An antibody Fv against a Carnobacterium DUF1033 protein

Let's start with the surface the antibody covered. On this DUF1033 domain-containing protein from Carnobacterium, it was mostly one helix, mixing hydrophobic, polar and charged side chains, plus the strand and loops beside it. Every structure and outcome I'll describe came from computational prediction, and none was checked by experiment.

The target: MFQVIELQGEYEPWWFFDDWKEQISQIKTFEIFDEALIDYQKKFELLYNEFPSYQTKKQYLAAFWDDEQNEYCPECEDDIQLFHSVMLLKEYNVIE

The starting Fv: VH: QVQLLESGAELARPGASVKLSCKASGYTDPVYEDQWVRQRPGQGLEWIGAIYPHFGIIRYSQKFKGKATLTADTSSSTASMQLSSLASEDSAVYYCARYVRREEYWGQGTSVTVSS VL: DIQMTQSPSSLSASLGGKVTITCKANQDVDIWLAWYQHKPGKGPRLLIYYTNKLQSGISSRFSGSGSGRDYSFSISNLEPEDAATYYCLQSEYYPYTFGGGTKLEIK

Predicted structure:
């Protein structure tokens, strides 16, 4: 089973901090890799067209952001960078 | 501005192969999709296939599987299409296109004429 | 493969008028529908992407709408240079597929 996962949060998806699943906004599951890959590519493309900055890790982890679109964190008393991300995983594991 | 320059016109005999190229110049990004389209005389546009190097995607229309082979050289920003076993039905104008960040660029077209 | 049924196959219209062209898909293609203009001797030109988004540098006289399987494309205030063949293209599913085309003549 393959997962295409969309996330929004305070950090890039590849860190997998203990609370990383709290950033998930959508999960789609596929039995066939080619179908998951096309879904990942389309989600990537939408973000790629919307945001000026991006970074990828491994084959199928991507984060997107705009340096001028930050979110105020009351507990931090400071602005934080918001990341919009997409991942393609196999059995909820990073594909090497 | 990105510009796509296609290779020159081809005149070929039935059964031969030709290789068409499409070179992008100007600003580019490593994330792009190249597509190949043809128009036979008096016919509409036909989608042949696409190559998306960043994702490792290569896909063909069913009609062109075995006929067309797409490759990309990302270091030279050149896409290529090989057409094999040419027949008179393959006489057409062939276009390449590149999609990058909501912008789409088209080559000028390459004429392929297959005659005995 | 997705079949795109484009209508009409040809039409004639007067300067300053409005025309509407339709494409119907045999499956849901969501937002992934584009409209192209093609003139003899030139490469195709993208006019509308994501169903209703105007491509950079294209006149707002061109517009698109639709969802699911049913999509429309319109040209308002027709000008002589609008004489061309117009195509829809779905890109939800590989292989991508064009509609059959609509040849527009300006009287």
């Amino acid at each position: 089973m393959f997962q295409v996962i969309e996330l929004q949060g305070e950090y890039e998806p590849w860190w997998f901090f203990d609370d990383w699943k709290e950033q998930i906004s959508q999960i789609k599951t596929f039995e066939i890799f080619d179908e998951a890959l096309i879904d990942y590519q389309k989600k990537f493309e939408l973000l790629y067209n919307e945001f000026p900055s991006y970074q990828t890790k491994k084959q199928y982890l991507a984060a997107f952001w705009d340096d001028e679109q930050n979110e105020y964190c009351p507990e931090c008393e400071d602005d934080i960078q918001l990341f919009h991300s997409v991942m393609l995983l196999k059995e909820y594991n990073v594909i090497e | 501005q990105v510009q796509l320059l296609e290779s020159g016109a081809e005149l070929a005999r039935p059964g031969a192969s030709v290789k068409l190229s499409c070179k992008a110049s100007g600003y580019t990004d490593p994330v792009y999709e190249d597509q190949w389209v043809r128009q036979r005389p008096g016919q509409g546009l036909e989608w042949i296939g696409a190559i998306y190097p960043h994702f490792g995607i290569i896909r063909y229309s069913q009609k062109f599987k075995g006929k067309a082979t797409l490759t990309a050289d990302t270091s030279s920003s050149t896409a290529s299409m090989q057409l094999s076993s040419l027949a008179s039905e393959d006489s057409a104008v062939y276009y390449c296109a590149r999609y990058v960040r909501r912008e789409e660029y088209w080559g000028q077209g390459t004429s392929v004429t297959v005659s005995s | 493969d997705i079949q795109m049924t484009q209508s009409p196959s040809s039409l004639s219209a007067s300067l300053g008028g409005k025309v509407t062209i339709t494409c119907k898909a045999n499956q849901d293609v969501d937002i992934w529908l584009a409209w192209y203009q093609h003139k003899p001797g030139k490469g195709p030109r993208l006019l509308i992407y994501y169903t209703n988004k105007l491509q950079s540098g294209i006149s707002s006289r061109f517009s698109g709408s639709g969802s699911g399987r049913d999509y429309s494309f319109s040209i308002s205030n027709l000008e002589p240079e609008d004489a061309a063949t117009y195509y829809c293209l779905q890109s939800e599913y590989y292989p991508y597929t064009f509609g059959g085309g609509t040849k527009l003549e300006i009287k």

Numbering runs sequentially along each chain. Binder residues carry VH or VL, and unprefixed residues belong to the target. The starting design was our first running best.

1. We began with VH F55L, in CDR-H2, where phenylalanine rested against Y40, Q41 and F44. The mutant was predicted to outperform the start and became the running best. Leucine gave up F44 but reached L37 and Y60, suggesting that a flexible aliphatic side chain fitted this largely hydrophobic patch better.

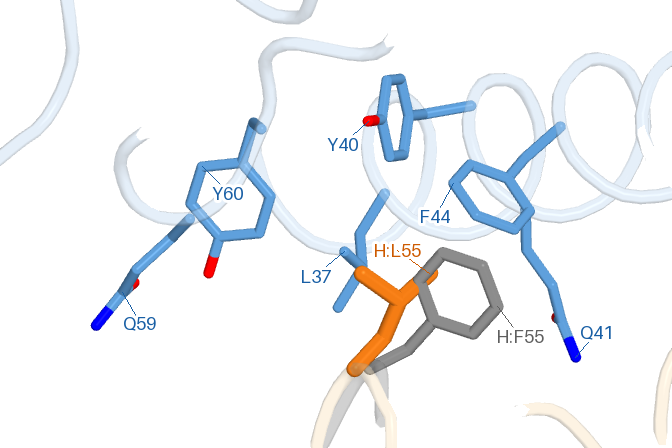
VH F55L near L37, Y40, Q41, F44 and Y60, with the old side chain gray, the new one orange and target residues blue. These views use one predicted model apiece and draw its polar contacts as dashes; some don't hold up in repeat predictions, and the text doesn't count them.

2. Next came VH R101K, in CDR-H3. Arginine lay against Y48 and hydrogen-bonded to the backbone of Y48 and F51. Predicted binding worsened. Lysine kept the packing and the charge but lost those bonds, probably because its amine could not bridge carbonyls as a guanidinium group does.

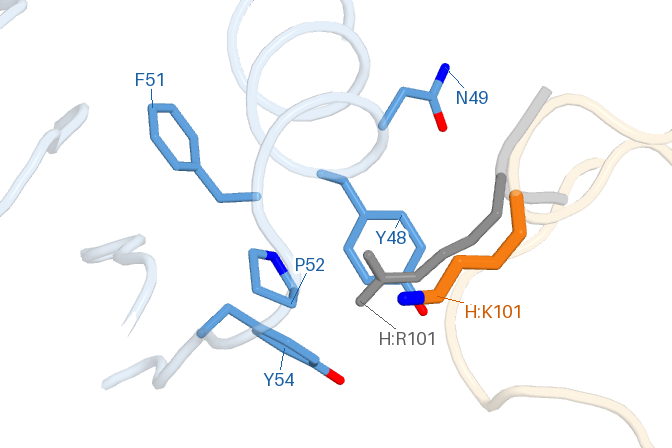
VH R101K beside Y48, F51 and P52.

3. This step combined VH D29Y+P30W+R102N. The aspartate hydrogen-bonded to Y48, the proline grazed Y54, and the arginine touched N49 and bonded to its backbone. The prediction flagged a possible large affinity loss. No reliable binding arrangement emerged, so I couldn't assign blame among the mutations.

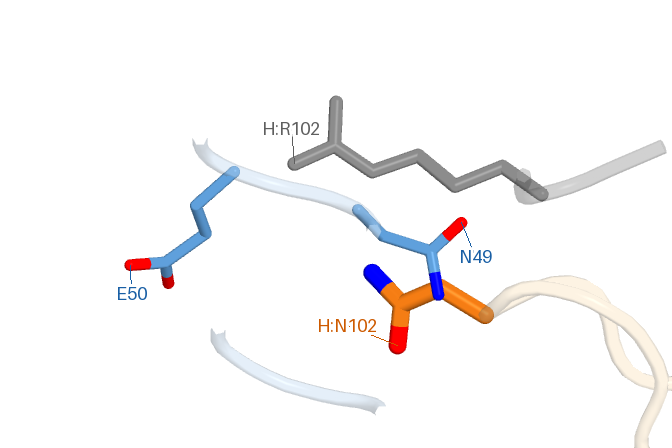
VH R102N near N49 and E50.

4. Then we had VH Y99N+R101F with VL Y50S. Both tyrosines hydrogen-bonded to N49, the VL one also touched L46, and the arginine held the target backbone. My read of the model was a probable steep loss in affinity. Neither small replacement kept steady contact, while phenylalanine leaned on E45 and Y48. VH R102 took over the backbone bonds, apparently without making up for the combined losses.

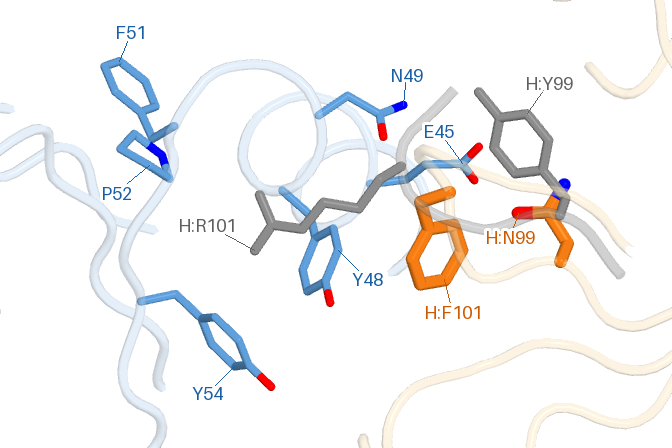
VH R101F+Y99N around E45, Y48, N49 and F51.

5. VH H54Q replaced a CDR-H2 histidine that sat against F44. It was predicted to be on par with the running best, which stayed. Glutamine lost that packing, but its backbone bonded to Q59, perhaps an even trade.

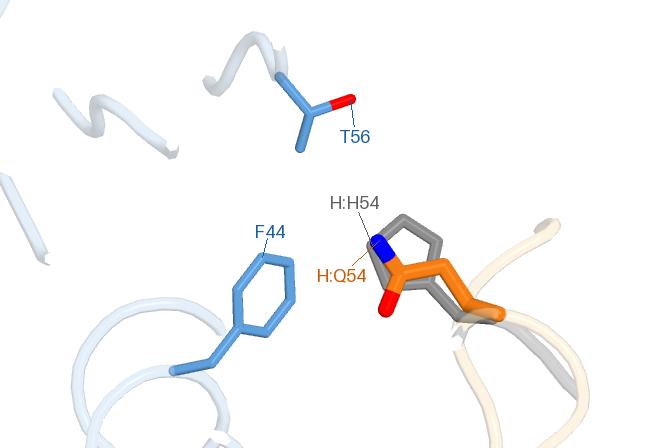
VH H54Q near F44 and T56.

6. Now consider VH D29S+L55E with VL Y94W. The aspartate bonded to Y48, the leucine filled the patch around L37 and Y60, and the tyrosine touched I38 and bonded to Q41. The set was predicted to underperform the running best badly. The model found no convincing placement. A charge in the hydrophobic patch was a plausible culprit, though this step did not isolate it.

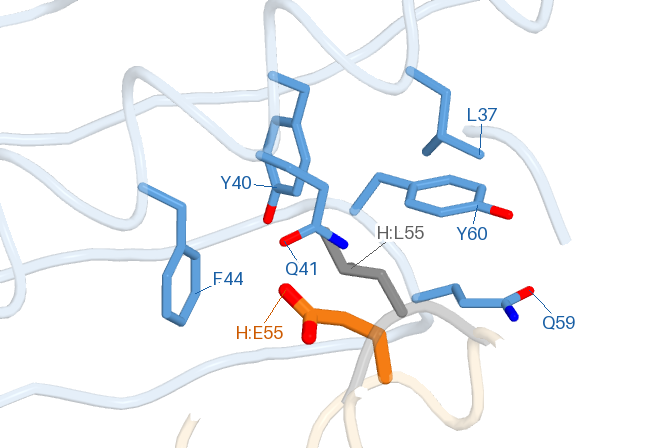
VH L55E among L37, Y40, Q41 and Y60.

7. VH Y52I changed a CDR-H2 tyrosine that touched Q41 and E45 and hydrogen-bonded to the latter. Predicted binding held about steady, and we kept tyrosine. Isoleucine retained only Q41, but new bonds from VH D29 to Y54 and the VH V31 backbone to Y48 may have compensated.

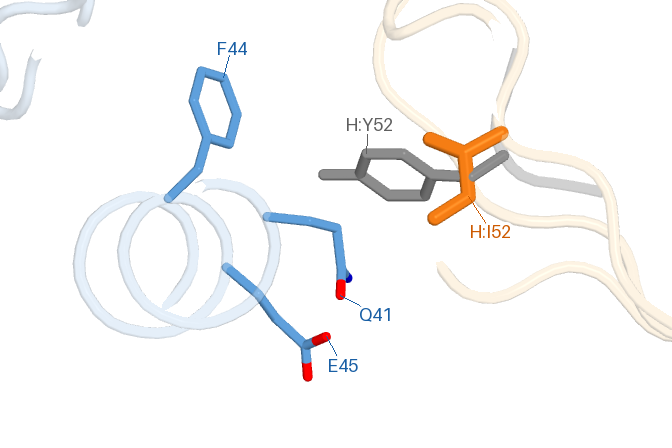
VH Y52I beside Q41 and E45.

8. In CDR-H1, VH V31L altered a valine nestled against F44 and Y48. The model signalled a possible affinity loss. Leucine kept both neighbors and added Y54, so the contacts alone didn't explain the result.

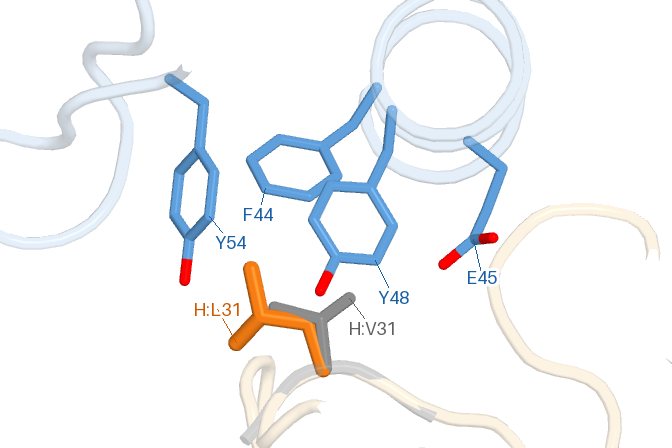
VH V31L facing F44, Y48 and Y54.

9. VH V31P+Y52I+Y99W changed that valine, the tyrosine on Q41 and E45, and the tyrosine bonded to N49. I read the prediction as probably no real difference, and the running best stood. Proline lost steady contact, isoleucine held Q41, and tryptophan bonded to N49. Neighboring VH Y32 engaged Q41 and F44, possibly covering for the proline.

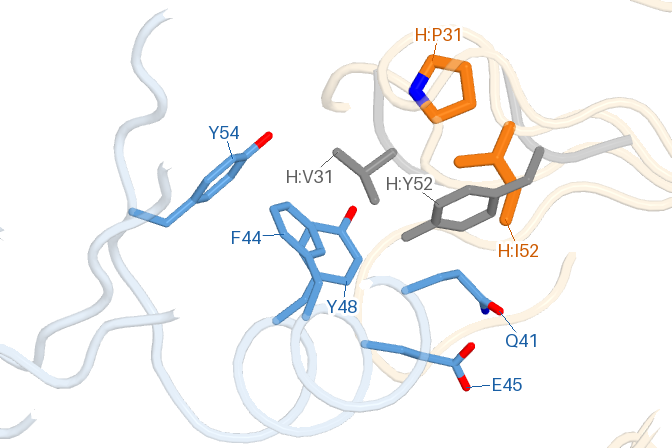
VH Y52I+V31P near Q41, F44, E45 and Y48.

10. VH V31I returned to the valine against F44 and Y48. This was likely a better binder, by prediction, and became the running best. Isoleucine added Y54, just as leucine had. Shape may have made the difference, since isoleucine extends valine while preserving its branch near the backbone.

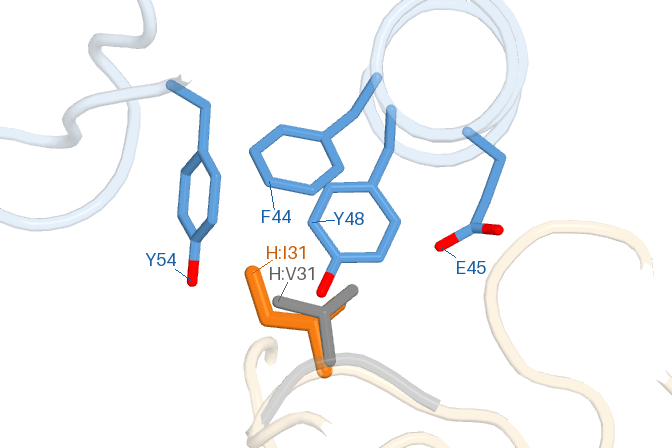
VH V31I facing F44, Y48 and Y54.

11. We then took VH Y99W alone, replacing the CDR-H3 tyrosine bonded to N49. It roughly matched the running best in the prediction and was set aside. Tryptophan bonded to E45 instead, seemingly exchanging one polar partner for another.

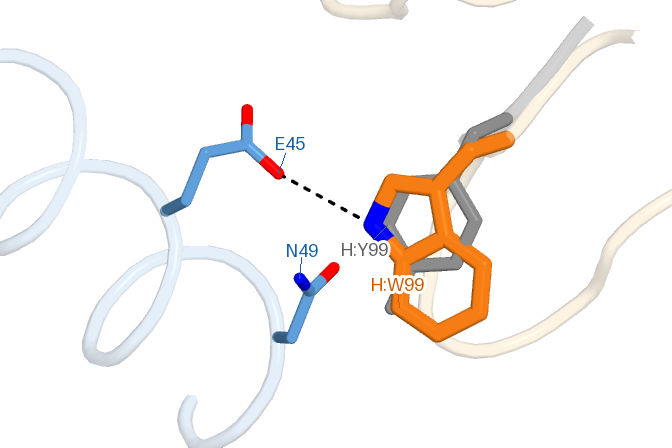
VH Y99W near E45 and N49.

12. Next were VH Y52A+L55Q with VL W32Y. The tyrosine engaged Q41 and E45, the leucine its hydrophobic patch, and the tryptophan K42 and L46. Computed binding worsened sharply. Alanine only brushed Q41, glutamine kept Q41 alone, and the new tyrosine lost L46. Packing thinned at every site, probably a shared cost.

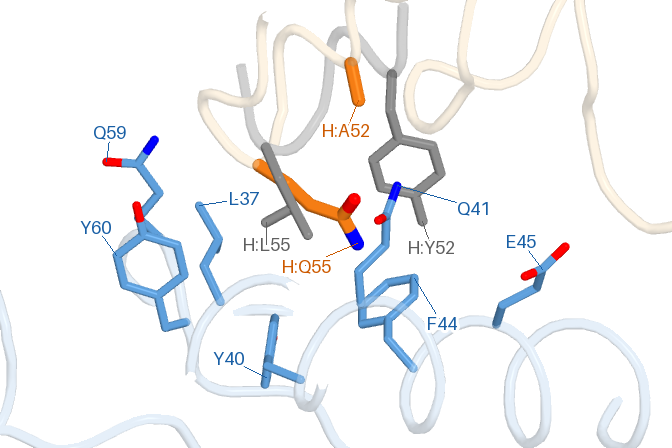
VH L55Q+Y52A around L37, Y40, Q41, E45 and Y60.

13. VH L55I swapped isomers at the leucine touching L37, Y40, Q41 and Y60. The model pointed to a possible large affinity loss. Isoleucine touched the very same residues, leaving the drop unexplained by contacts. I suspected that branching near the backbone, which phenylalanine and leucine both lack, suited this position poorly.

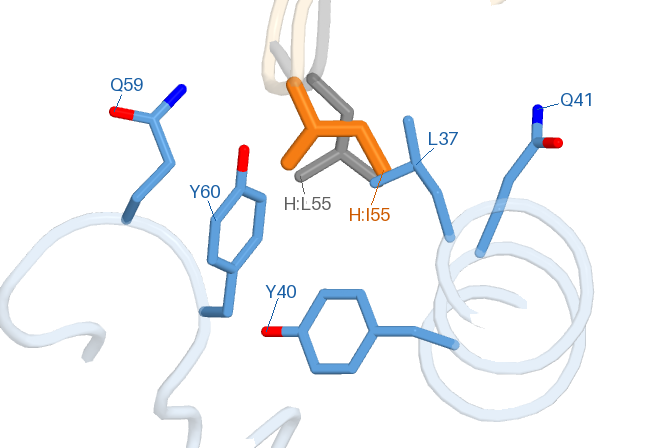
VH L55I among L37, Y40, Q41 and Y60.

14. VH E33S shortened a CDR-H1 glutamate that hydrogen-bonded to Q41. My read of the prediction was a probable loss in affinity. Serine made no lasting contact, presumably for lack of reach, and VH D29 also came away from Y48.

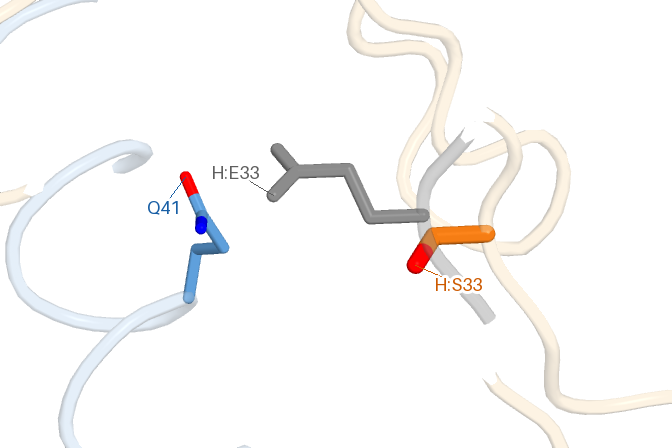
VH E33S near Q41.

15. Then came VH H54F+Y99W+E103G. The histidine touched F44, the tyrosine bonded to N49, and the glutamate had no steady contact. The model favored this as a likely better binder, and it became the running best. Phenylalanine spanned F44 and T56, tryptophan bonded to E45, and glycine stayed off the target. Since tryptophan alone had been neutral, the gain may have come from the added packing, the removed charge, or the combination.

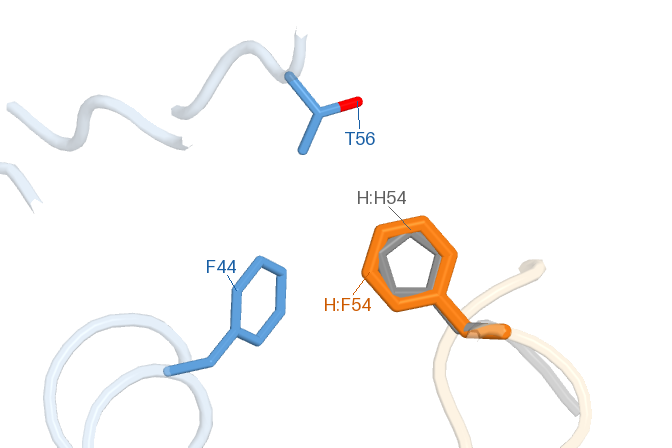
VH H54F beside F44 and T56.

16. VH D29S, now on its own, replaced the aspartate bonded to Y48. It was predicted to about match the running best, so aspartate stayed. Serine made the same bond, suggesting that the charge was dispensable.

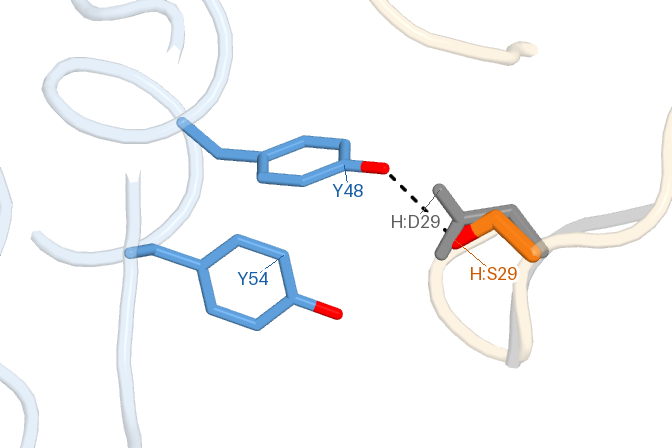
VH D29S near Y48 and Y54.

17. In CDR-L3, VL Y94R changed the tyrosine that touched I38 and bonded to Q41. Modelled binding worsened. Arginine kept both contacts, while at K42, VL E92 gained a salt bridge and VL S91 lost its bond. That shuffle gave no clear explanation, though a ring may simply suit I38 better than a charged chain.

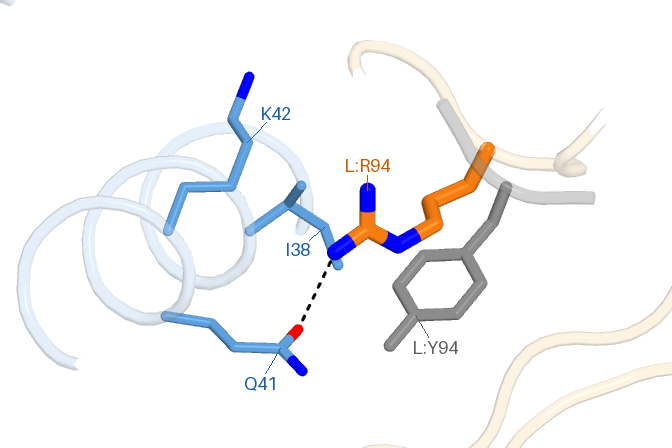
VL Y94R beside I38, Q41 and K42.

18. VL S91G trimmed a serine whose backbone hydrogen-bonded to K42. The prediction suggested possibly no effect on affinity, and serine stayed. Glycine kept the bond, which needed no side chain.

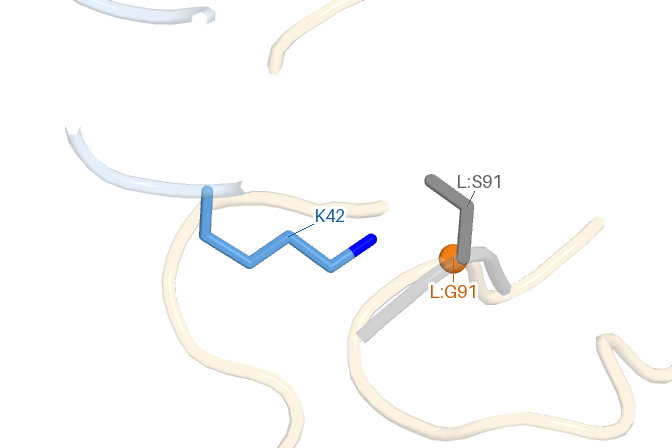
VL S91G near K42.

The overall best was therefore the design from step 15, carrying VH V31I+H54F+F55L+Y99W+E103G with VL unchanged. It was predicted to bind far better than the start, with a confidently modelled interface.

Its sequence: VH: QVQLLESGAELARPGASVKLSCKASGYTDPIYEDQWVRQRPGQGLEWIGAIYPFLGIIRYSQKFKGKATLTADTSSSTASMQLSSLASEDSAVYYCARWVRRGEYWGQGTSVTVSS VL: DIQMTQSPSSLSASLGGKVTITCKANQDVDIWLAWYQHKPGKGPRLLIYYTNKLQSGISSRFSGSGSGRDYSFSISNLEPEDAATYYCLQSEYYPYTFGGGTKLEIK

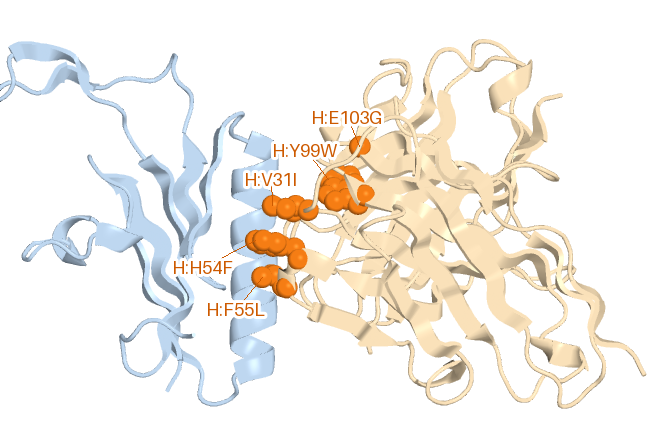
The final complex, with the target pale blue, the binder pale orange and side chains differing from the start as orange spheres.

So what did this target want? The predictions favored precisely shaped hydrophobic side chains: leucine at VH 55 against L37, Y40 and Y60, and isoleucine at VH 31 against F44, Y48 and Y54. They also favored polar groups with reach, namely arginine at VH 101 for the backbone around Y48 and glutamate at VH 33 for Q41. Tyrosine was preferred to arginine at VL 94, and phenylalanine at VH 54 belonged to the best combination. VH R59 paired with D34 and VL W32 and VL Y50 covered L46, though none was tested alone.

VH 29, 52 and 99 and VL 91 tolerated the single substitutions tried. The predictions argued against exchanging leucine and isoleucine at VH 31 or 55, shortening the hydrogen-bonding side chains at VH 33 or 101, and shrinking several packing residues at once.